# Minibinder recognition of pyridoxamine 5'-phosphate oxidase

The target is pyridoxamine 5'-phosphate oxidase from Actinomycetes.

Target sequence: MADDEAKKVAELVKTIRIAMLTTTSVDGGLRSRPLATQEVEFDGDVYFIVERDSSVVADVATHPQVNVAYVDDSTWVSLSGVARAVDDTAKLAELWNTFTDAWMKGGPDDPSNLLLHVDARSAEYWDAPGAKVVQLANLVKAKVTGHRVEGDTGKVEM

Starting binder sequence: SDLKKKELALAAAMKEAKRQDKGGDEEELRQLALKEIAKIAKDKKLYDDLEEMLDQMMALMQQ

Folding the sequences together gives this model.
Amino acid sequence: MADDEAKKVAELVKTIRIAMLTTTSVDGGLRSRPLATQEVEFDGDVYFIVERDSSVVADVATHPQVNVAYVDDSTWVSLSGVARAVDDTAKLAELWNTFTDAWMKGGPDDPSNLLLHVDARSAEYWDAPGAKVVQLANLVKAKVTGHRVEGDTGKVEM
Amino acid sequence: SDLKKKELALAAAMKEAKRQDKGGDEEELRQLALKEIAKIAKDKKLYDDLEEMLDQMMALMQQ
């Protein structure tokens, strides 16, 4: 059930390259900004590349609850989740590509670049025949395992 | 996909624009990038699509 709903969300957002991230500031106000999405199929985890000194990092350190909104001409998706800034150079390098290299400062090893990890807990989307809320907290997440097979499986994307 | 091809073309244009940039302001950088886009866009529709994408990405750079 949650797996099928995650695949529906993945289908809806797969071509949306800019999302609005809403955070809570340290004084309790809500604020949103556009962030570039990563070329990774949604599986319950969402990543953004952010600056270490950004308001996003400061906000989530105090108030980890966030919303990610995806909007295009015919699709509206609202993800609710828990965010944290993670200092994971290997994951950042994995996500880094020619597009990221053209727009971001420095490279994947630049300490000013951090990943923001959002653990999506639920989603609401608008598609025919209307709005639907799905729970994602118990989703069994598929990972690309091609880096190392721990004895029994290769890449799993179902 | 066509979107991915456009993204790669835009990235190449911006990289070349940054290489040519002599510390100019944002509009000067934008004009350099548009010159690179003009070299690769085969028709007006592709040029217009890439210009729109350029403006979207440059707005992200300013936040």
């Amino acid at each position: 059930m949650a797996d099928d709903e995650a695949k529906k969300v993945a289908e809806l957002v797969k071509t949306i390259r800019i999302a609005m991230l809403t955070t809570t500031s340290v004084d309790g106000g809500l604020r949103s900004r556009p962030l570039a999405t990563q070329e990774v199929e949604f599986d319950g985890d969402v990543y953004f590349i952010v600056e270490r000194d950004s308001s996003v990092v400061a906000d989530v350190a105090t108030h980890p609850q966030v919303n990610v909104a995806y909007v295009d001409d015919s699709t509206w998706v609202s993800l609710s989740g828990v965010a944290r800034a993670v200092d994971d150079t290997a994951k950042l390098a994995e996500l880094w590509n020619t597009f990221t290299d053209a727009w971001m400062k420095g490279g994947p090893d630049d300490p000013s670049n951090l990943l923001l990890h959002v653990d999506a807990r639920s989603a609401e989307y608008w598609d025919a025949p209307g709005a639907k809320v799905v729970q994602l907290a118990n989703l069994v997440k598929a990972k690309v395992t091609g880096h190392r097979v721990e004895g029994d499986t290769g890449k799993v994307e179902m | 996909s066509d979107l991915k091809k456009k993204e790669l073309a835009l990235a190449a244009a911006m990289k070349e624009a940054k290489r040519q940039d002599k510390g100019g302001d944002e509009e000067e950088l934008r004009q350099l990038a548009l010159k690179e886009i003009a070299k690769i866009a085969k028709d007006k529709k592709l040029y217009d699509d890439l210009e729109e994408m350029l403006d979207q990405m440059m707005a992200l750079m300013q936040q």

All structures and outcomes described here come from computation, and none from measurements of binding.

## The binder's first and third helices

The first candidate changes the binder's K to M at position 4, in helix 1, and L to A at position 60, in helix 3. It scores about level with the starting design, which remains the reference. Neither molecule is placed on the target with confidence, so no contacts can be compared.

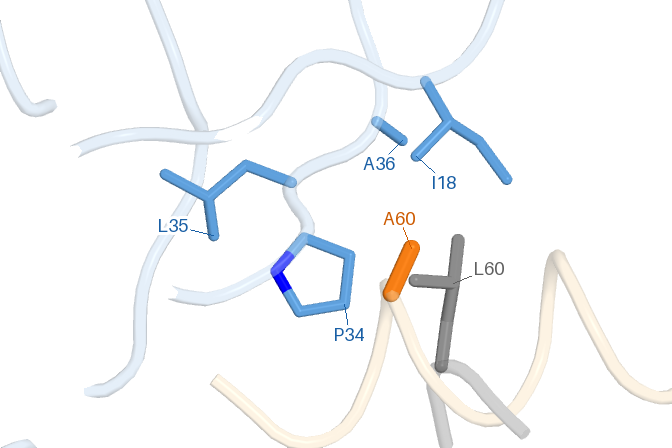
L to A at binder position 60 with target I18, P34, L35 and A36; in the close-ups, old side chains are gray, new ones orange and target residues blue. In every panel, a dashed line is a polar contact in that particular model; some don't hold up in repeat predictions, and the text doesn't count them.

Changing Q to M at position 56 leaves the prediction essentially unchanged. A polar amide in helix 3 becomes a flexible hydrophobic chain, but the binding mode remains unresolved and the mutation is not kept.

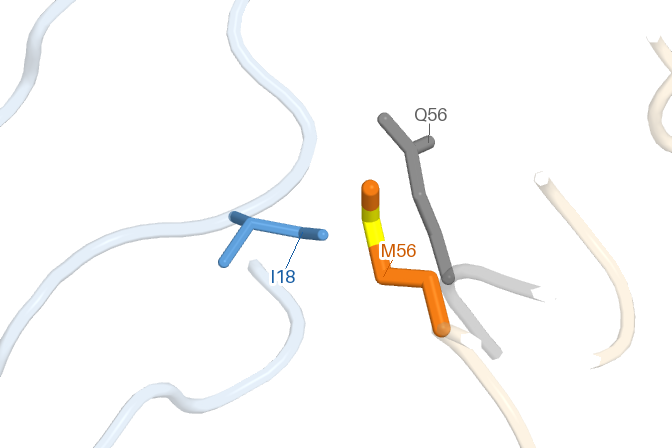
Q to M at binder position 56, shown with target I18.

With K to V at position 15, the candidate comes out behind in the prediction. Helix 1 loses a positive charge and gains a β-branched residue, which helices generally accommodate less well. Without a reliable model of either complex, the cause stays open.

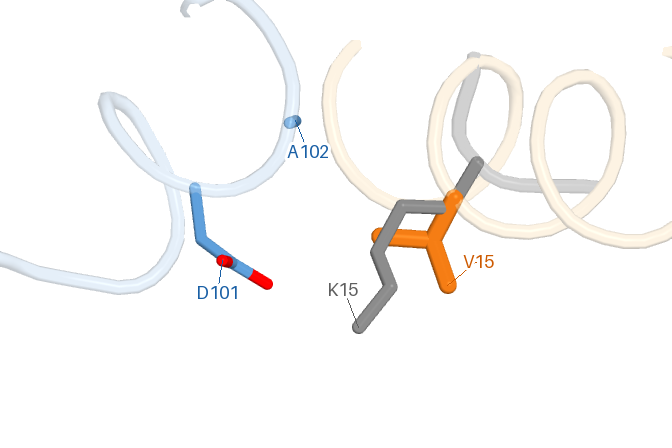
K to V at binder position 15, shown with target D101 and A102.

The next candidate combines M to W at position 57 with L to V at position 60, and it scores far above the reference. A well-defined complex now appears. The binder's W57 lies against target R17, I18, A36, F99 and W103, while its V60 meets target I18 and P34.

The broad indole of tryptophan can cover both aliphatic and aromatic surfaces, and here it links the target's strands to a neighboring helix. Valine supplies a compact hydrophobic contact on the strand side. These features plausibly fix helix 3 in place, although the two contributions cannot be separated. Both mutations enter the new reference.

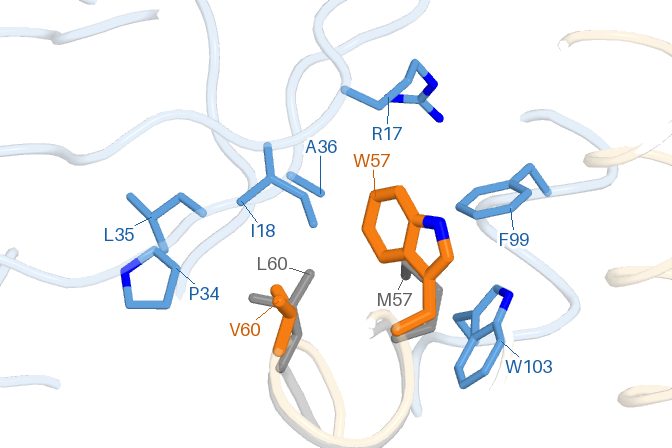
M to W at binder position 57 and L to V at position 60, with target R17, I18, P34, L35, A36, F99 and W103.

## The target surface from T98 to M104

Pairing A to V at position 11 with M to F at position 14 is expected to reduce affinity. In the reference, the binder's A11 rests on target F99 and its M14 on target W103. Both replacements keep those partners and also reach target A102, as does the binder's K15.

However, the binder's E7 leaves target F99, and its K18 loses a hydrogen bond to the backbone of target W103. The added bulk may shift helix 1 at the expense of existing interactions. Neither mutation is carried forward.

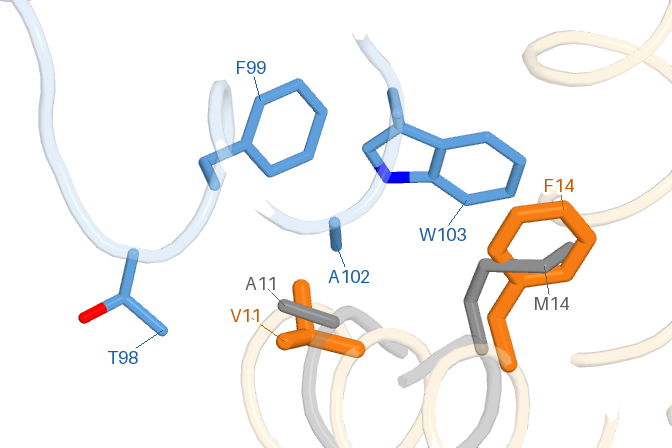
A to V at binder position 11 and M to F at position 14, with target T98, F99, A102 and W103.

A to N at position 11, on its own, makes no appreciable difference to the prediction. Asparagine preserves the contact with target F99, lies against T98, and forms hydrogen bonds to T98 and W103. The binder's M14 and K18 also reach target A102, while its E7 again leaves F99. The new bonds may only repay that loss and the cost of removing water from an amide. The reference keeps alanine.

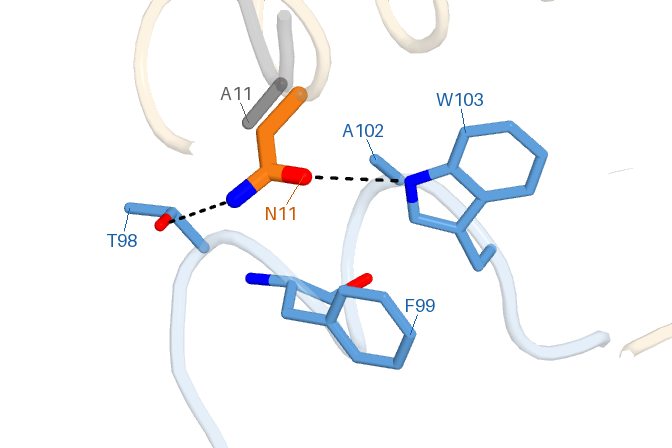
A to N at binder position 11, shown with target T98, F99, A102 and W103.

A candidate carrying M to Y at position 58 and M to W at position 61 falls far behind in the prediction. The binder's Y58 touches target W103, as methionine did. Its W61 retains target W103 and M104 and adds A36, and its M14 gains target A102. These contacts do not explain the decline. Two large, rigid rings may fit poorly where flexible chains could adapt, but neither can be singled out, and both are dropped.

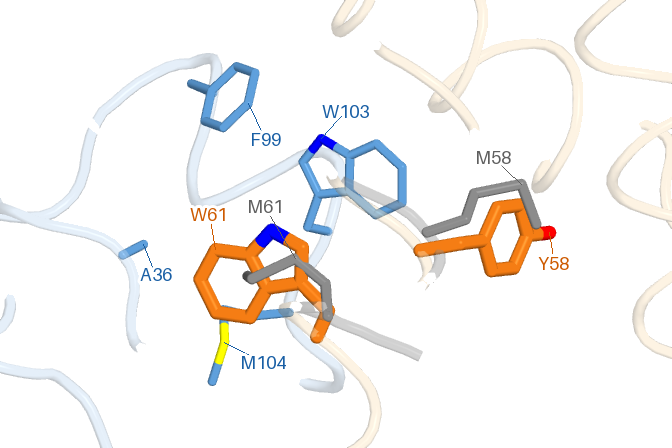
M to W at binder position 61 and M to Y at position 58, with target A36, F99, W103 and M104.

M to F at position 61 alone is expected to enhance affinity. Like methionine, phenylalanine contacts target W103 and M104, but it also reaches F99. On helix 1, the binder's L8 gains target T98 while its A11 eases away from F99. A flat, nonpolar ring appears well matched to this cluster of aromatic and sulfur-containing side chains. F61 joins the reference.

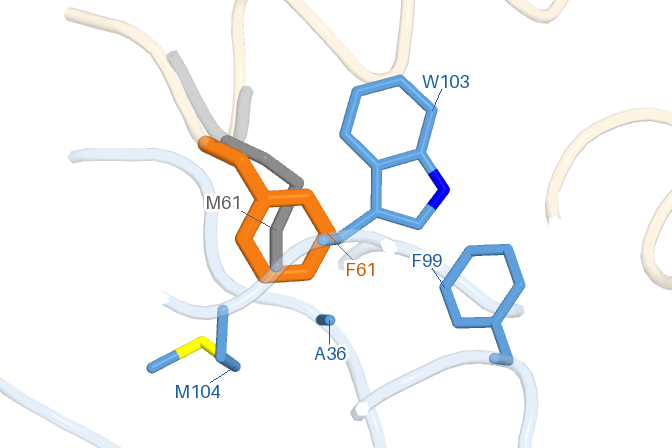
M to F at binder position 61, shown with target A36, F99, W103 and M104.

Together, E to P at position 26 and Q to M at position 63 come out ahead in the prediction. Position 26, in the binder's helix 2, has no persistent contact with the target before or after, so any effect of proline is probably on the binder's own shape or charge. At the binder's C-terminus, Q63 had no steady partner, whereas M63 settles against target W103. Extra hydrophobic cover for that ring is a plausible benefit, though it is not tested separately. Both mutations are retained.

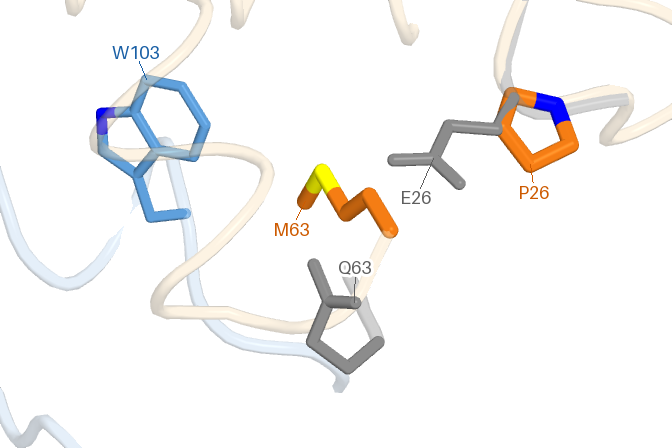
Q to M at binder position 63 and E to P at position 26, with target W103 and the old binder superimposed on the new pose.

With A to M at position 11, the design scores far below the reference. The binder's A11 only grazes target T98, F99 and A102, while methionine presses on T98 and F99. The binder's L8 loses T98. Its K18 gives up the backbone hydrogen bond to target W103, gaining bonds to the backbone of D101 and M104 and a contact with A102.

This rearrangement suggests that a long side chain disturbs the seating of helix 1. The shorter, polar asparagine was tolerated in an earlier reference, so the space seems limited without being exclusive to alanine. A11 stays.

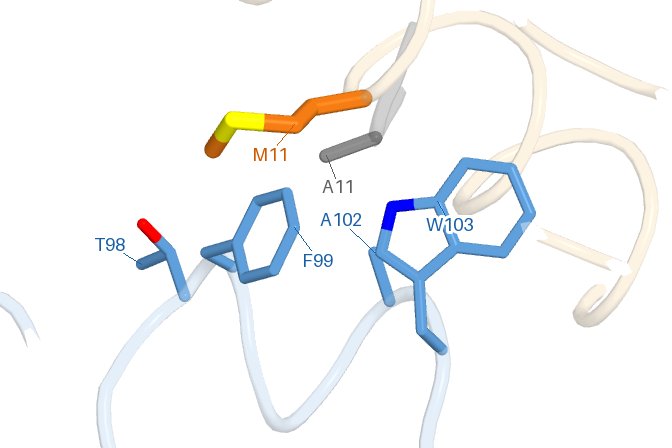
A to M at binder position 11, shown with target T98, F99, A102 and W103.

## Contacts around target F99 and R17

F to L at position 61 is expected to reduce affinity sharply. Leucine still touches target W103 and M104 but misses F99, and the binder's E7 loses F99 as well. Hydrophobicity alone seems insufficient, since leucine lacks the reach and flat face of the phenyl ring. The reference is unchanged.

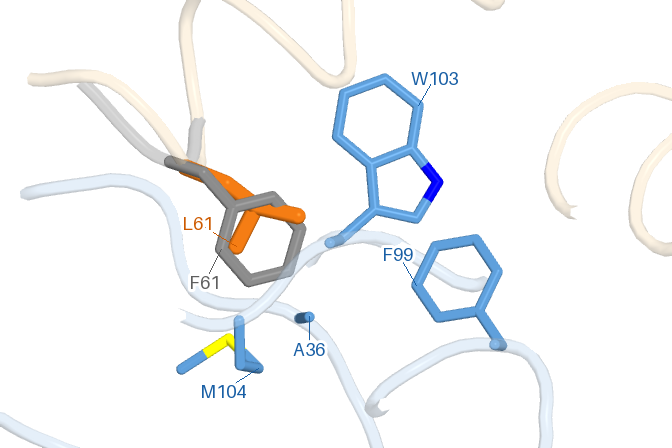
F to L at binder position 61, shown with target A36, F99, W103 and M104.

The combination of K to M at position 4 and F to M at position 61 also lands far behind in the prediction. The binder's K4 only brushes target E39, and M4 has no lasting contact. Its M61 keeps target W103 and M104 but gives up F99. Because methionine already scored below phenylalanine in a direct comparison, position 61 probably accounts for at least part of the loss. Neither mutation is kept.

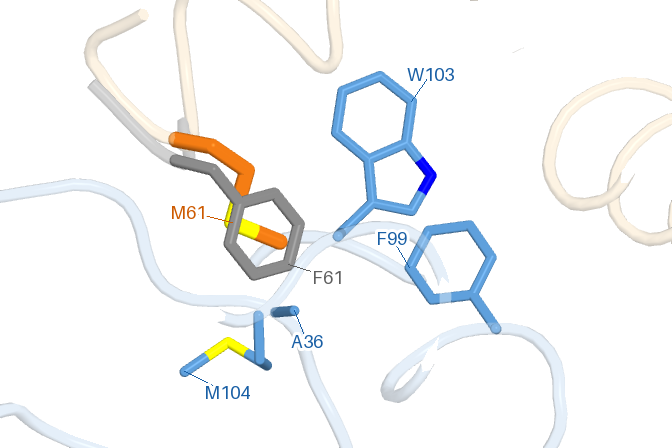
F to M at binder position 61, shown with target A36, F99, W103 and M104.

For E to D at position 7, the score is far below that of the reference. The binder's E7 forms a salt bridge with target R17 and lies against both R17 and F99, despite being close to the like-charged target E39. Aspartate keeps the salt bridge and the F99 contact, and avoids E39, but loses the close packing with R17.

Charge pairing is therefore only part of the picture. Glutamate's extra methylene may provide useful reach and surface, and glutamate also favors a helix more than aspartate does. E7 is retained.

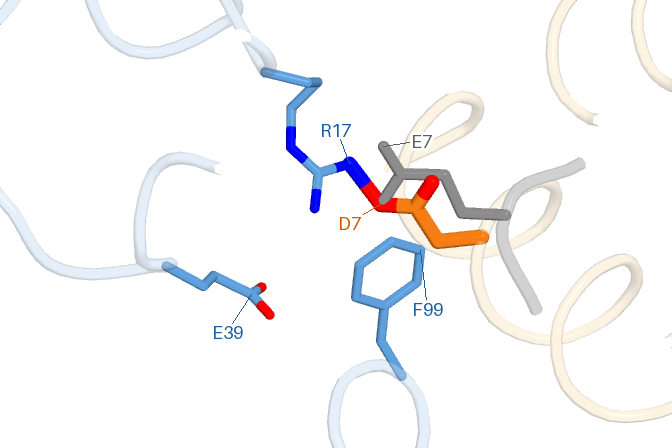
E to D at binder position 7, shown with target R17, E39 and F99.

V to I at position 60 together with F to Y at position 61 comes out behind in the prediction. The binder's V60 contacts target I18, P34 and L35, whereas the larger isoleucine keeps only I18 and P34. Tyrosine holds target W103 and M104 but loses F99, which the binder's A11 now touches. An added methyl group or a hydroxyl in nonpolar surroundings could each upset a close fit, and the pair is set aside. Of the residues tried at position 61, only phenylalanine reaches F99.

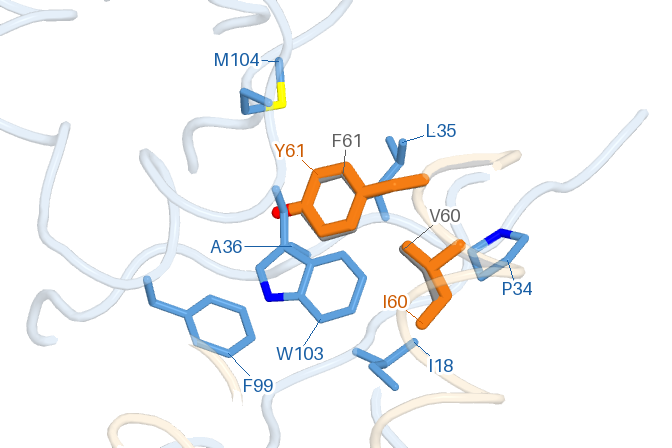
F to Y at binder position 61 and V to I at position 60, with target I18, P34, L35, A36, F99, W103 and M104.

## Contacts with target W103 and the neighboring strands

Introducing L to I at position 10 and A to F at position 11 is expected to reduce affinity greatly. In the reference, the binder's L10 lies on target W103 and its A11 skims the same target helix. The candidate has no dependable binding mode at all. A phenyl ring may be too large for position 11, in keeping with the methionine result, but β-branching at position 10 could also contribute. Both mutations are discarded.

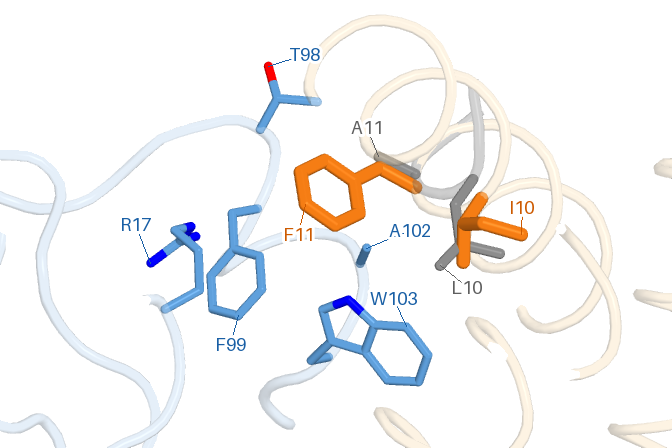
A to F at binder position 11 and L to I at position 10, with target R17, T98, F99, A102 and W103.

A candidate with K to Q at position 18 scores below the reference. The binder's K18 donates hydrogen bonds to the backbone of target A102 and W103, while glutamine makes only glancing contact with A102. The C-terminal end of a helix exposes carbonyl oxygens, which suit a long, positively charged donor. The shorter, neutral glutamine appears unable to fill that role, so lysine stays.

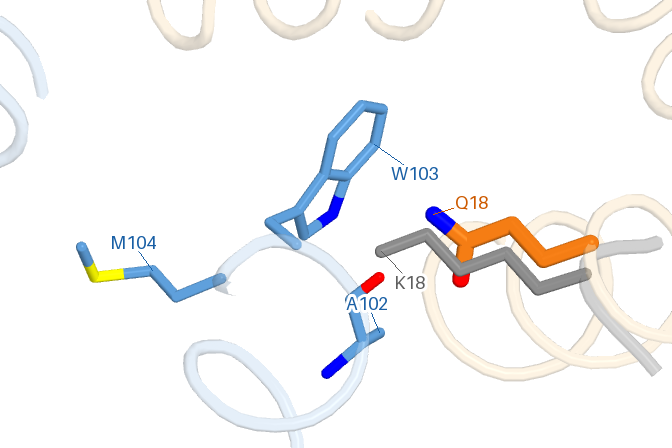
K to Q at binder position 18, shown with target A102, W103 and M104.

W to M at position 57 with V to A at position 60 puts the design far behind in the prediction. Methionine keeps target R17, I18, F99 and W103 but loses A36. Alanine touches target I18, L35 and A36 but loses P34. The binder's F61 trades target F99 for A36, its L8 leaves T98, and its L3 and A11 gain T15 and F99, respectively.

The smaller pair seems to let the binder settle differently, with a poorer hydrophobic fit. This supports W57 and V60 as a pair without dividing the credit, and both remain.

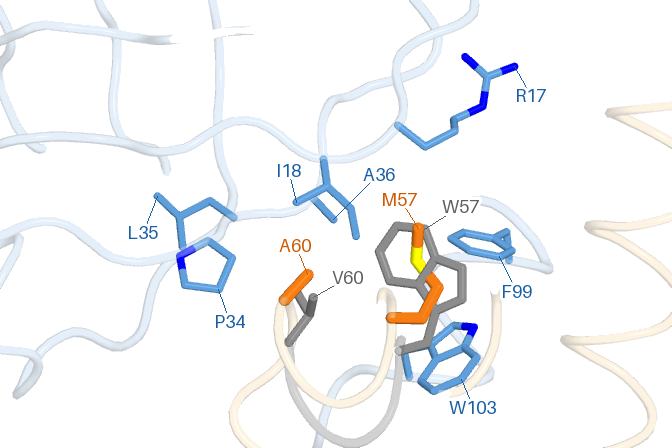
W to M at binder position 57 and V to A at position 60, with target R17, I18, P34, L35, A36, F99 and W103.

## The interface as a whole

The best design carries P26, W57, V60, F61 and M63. It scores far above the starting binder and has a confidently predicted interface.

Final binder sequence: SDLKKKELALAAAMKEAKRQDKGGDPEELRQLALKEIAKIAKDKKLYDDLEEMLDQWMAVFQM

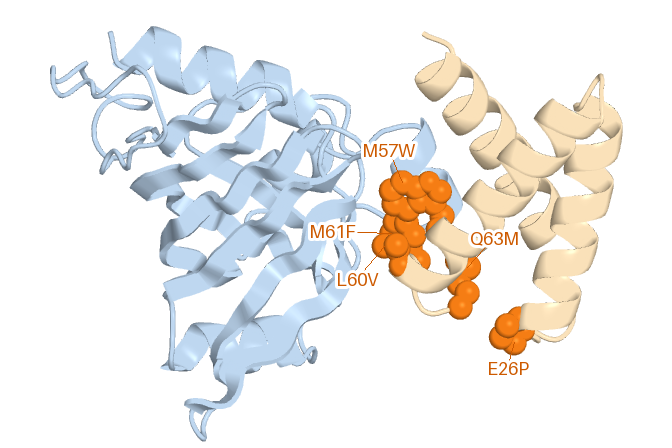
The final complex, with the target in pale blue, the binder in pale orange and side chains that differ from the start as orange spheres.

The predictions favor a hydrophobic core built around target F99 and W103 and extending onto the adjacent strands. On the binder, this calls for a broad tryptophan at position 57 paired with a compact valine at 60, and a phenylalanine at 61 to span target F99, W103 and M104. The binder's L10, M14, L54, M58 and M63 complete the nonpolar cover of W103, and its L8 meets target T98. M63 is supported only in combination with P26.

Around this core, the modelled interface favors polar side chains with enough reach: binder E7 for target R17, and binder K18 for the backbone at the end of the target helix. The binder's K15 also forms a salt bridge with target D101 in the final model. Position 11 is best left small, with alanine sufficient and asparagine tolerated.

The predictions weigh against bulky hydrophobic residues at position 11, shorter side chains at 7 or 18, replacing F61, shrinking 57 and 60 together, and placing large rings at both 58 and 61. Added contacts do not ensure a better prediction on this target, especially when they displace interactions already in place.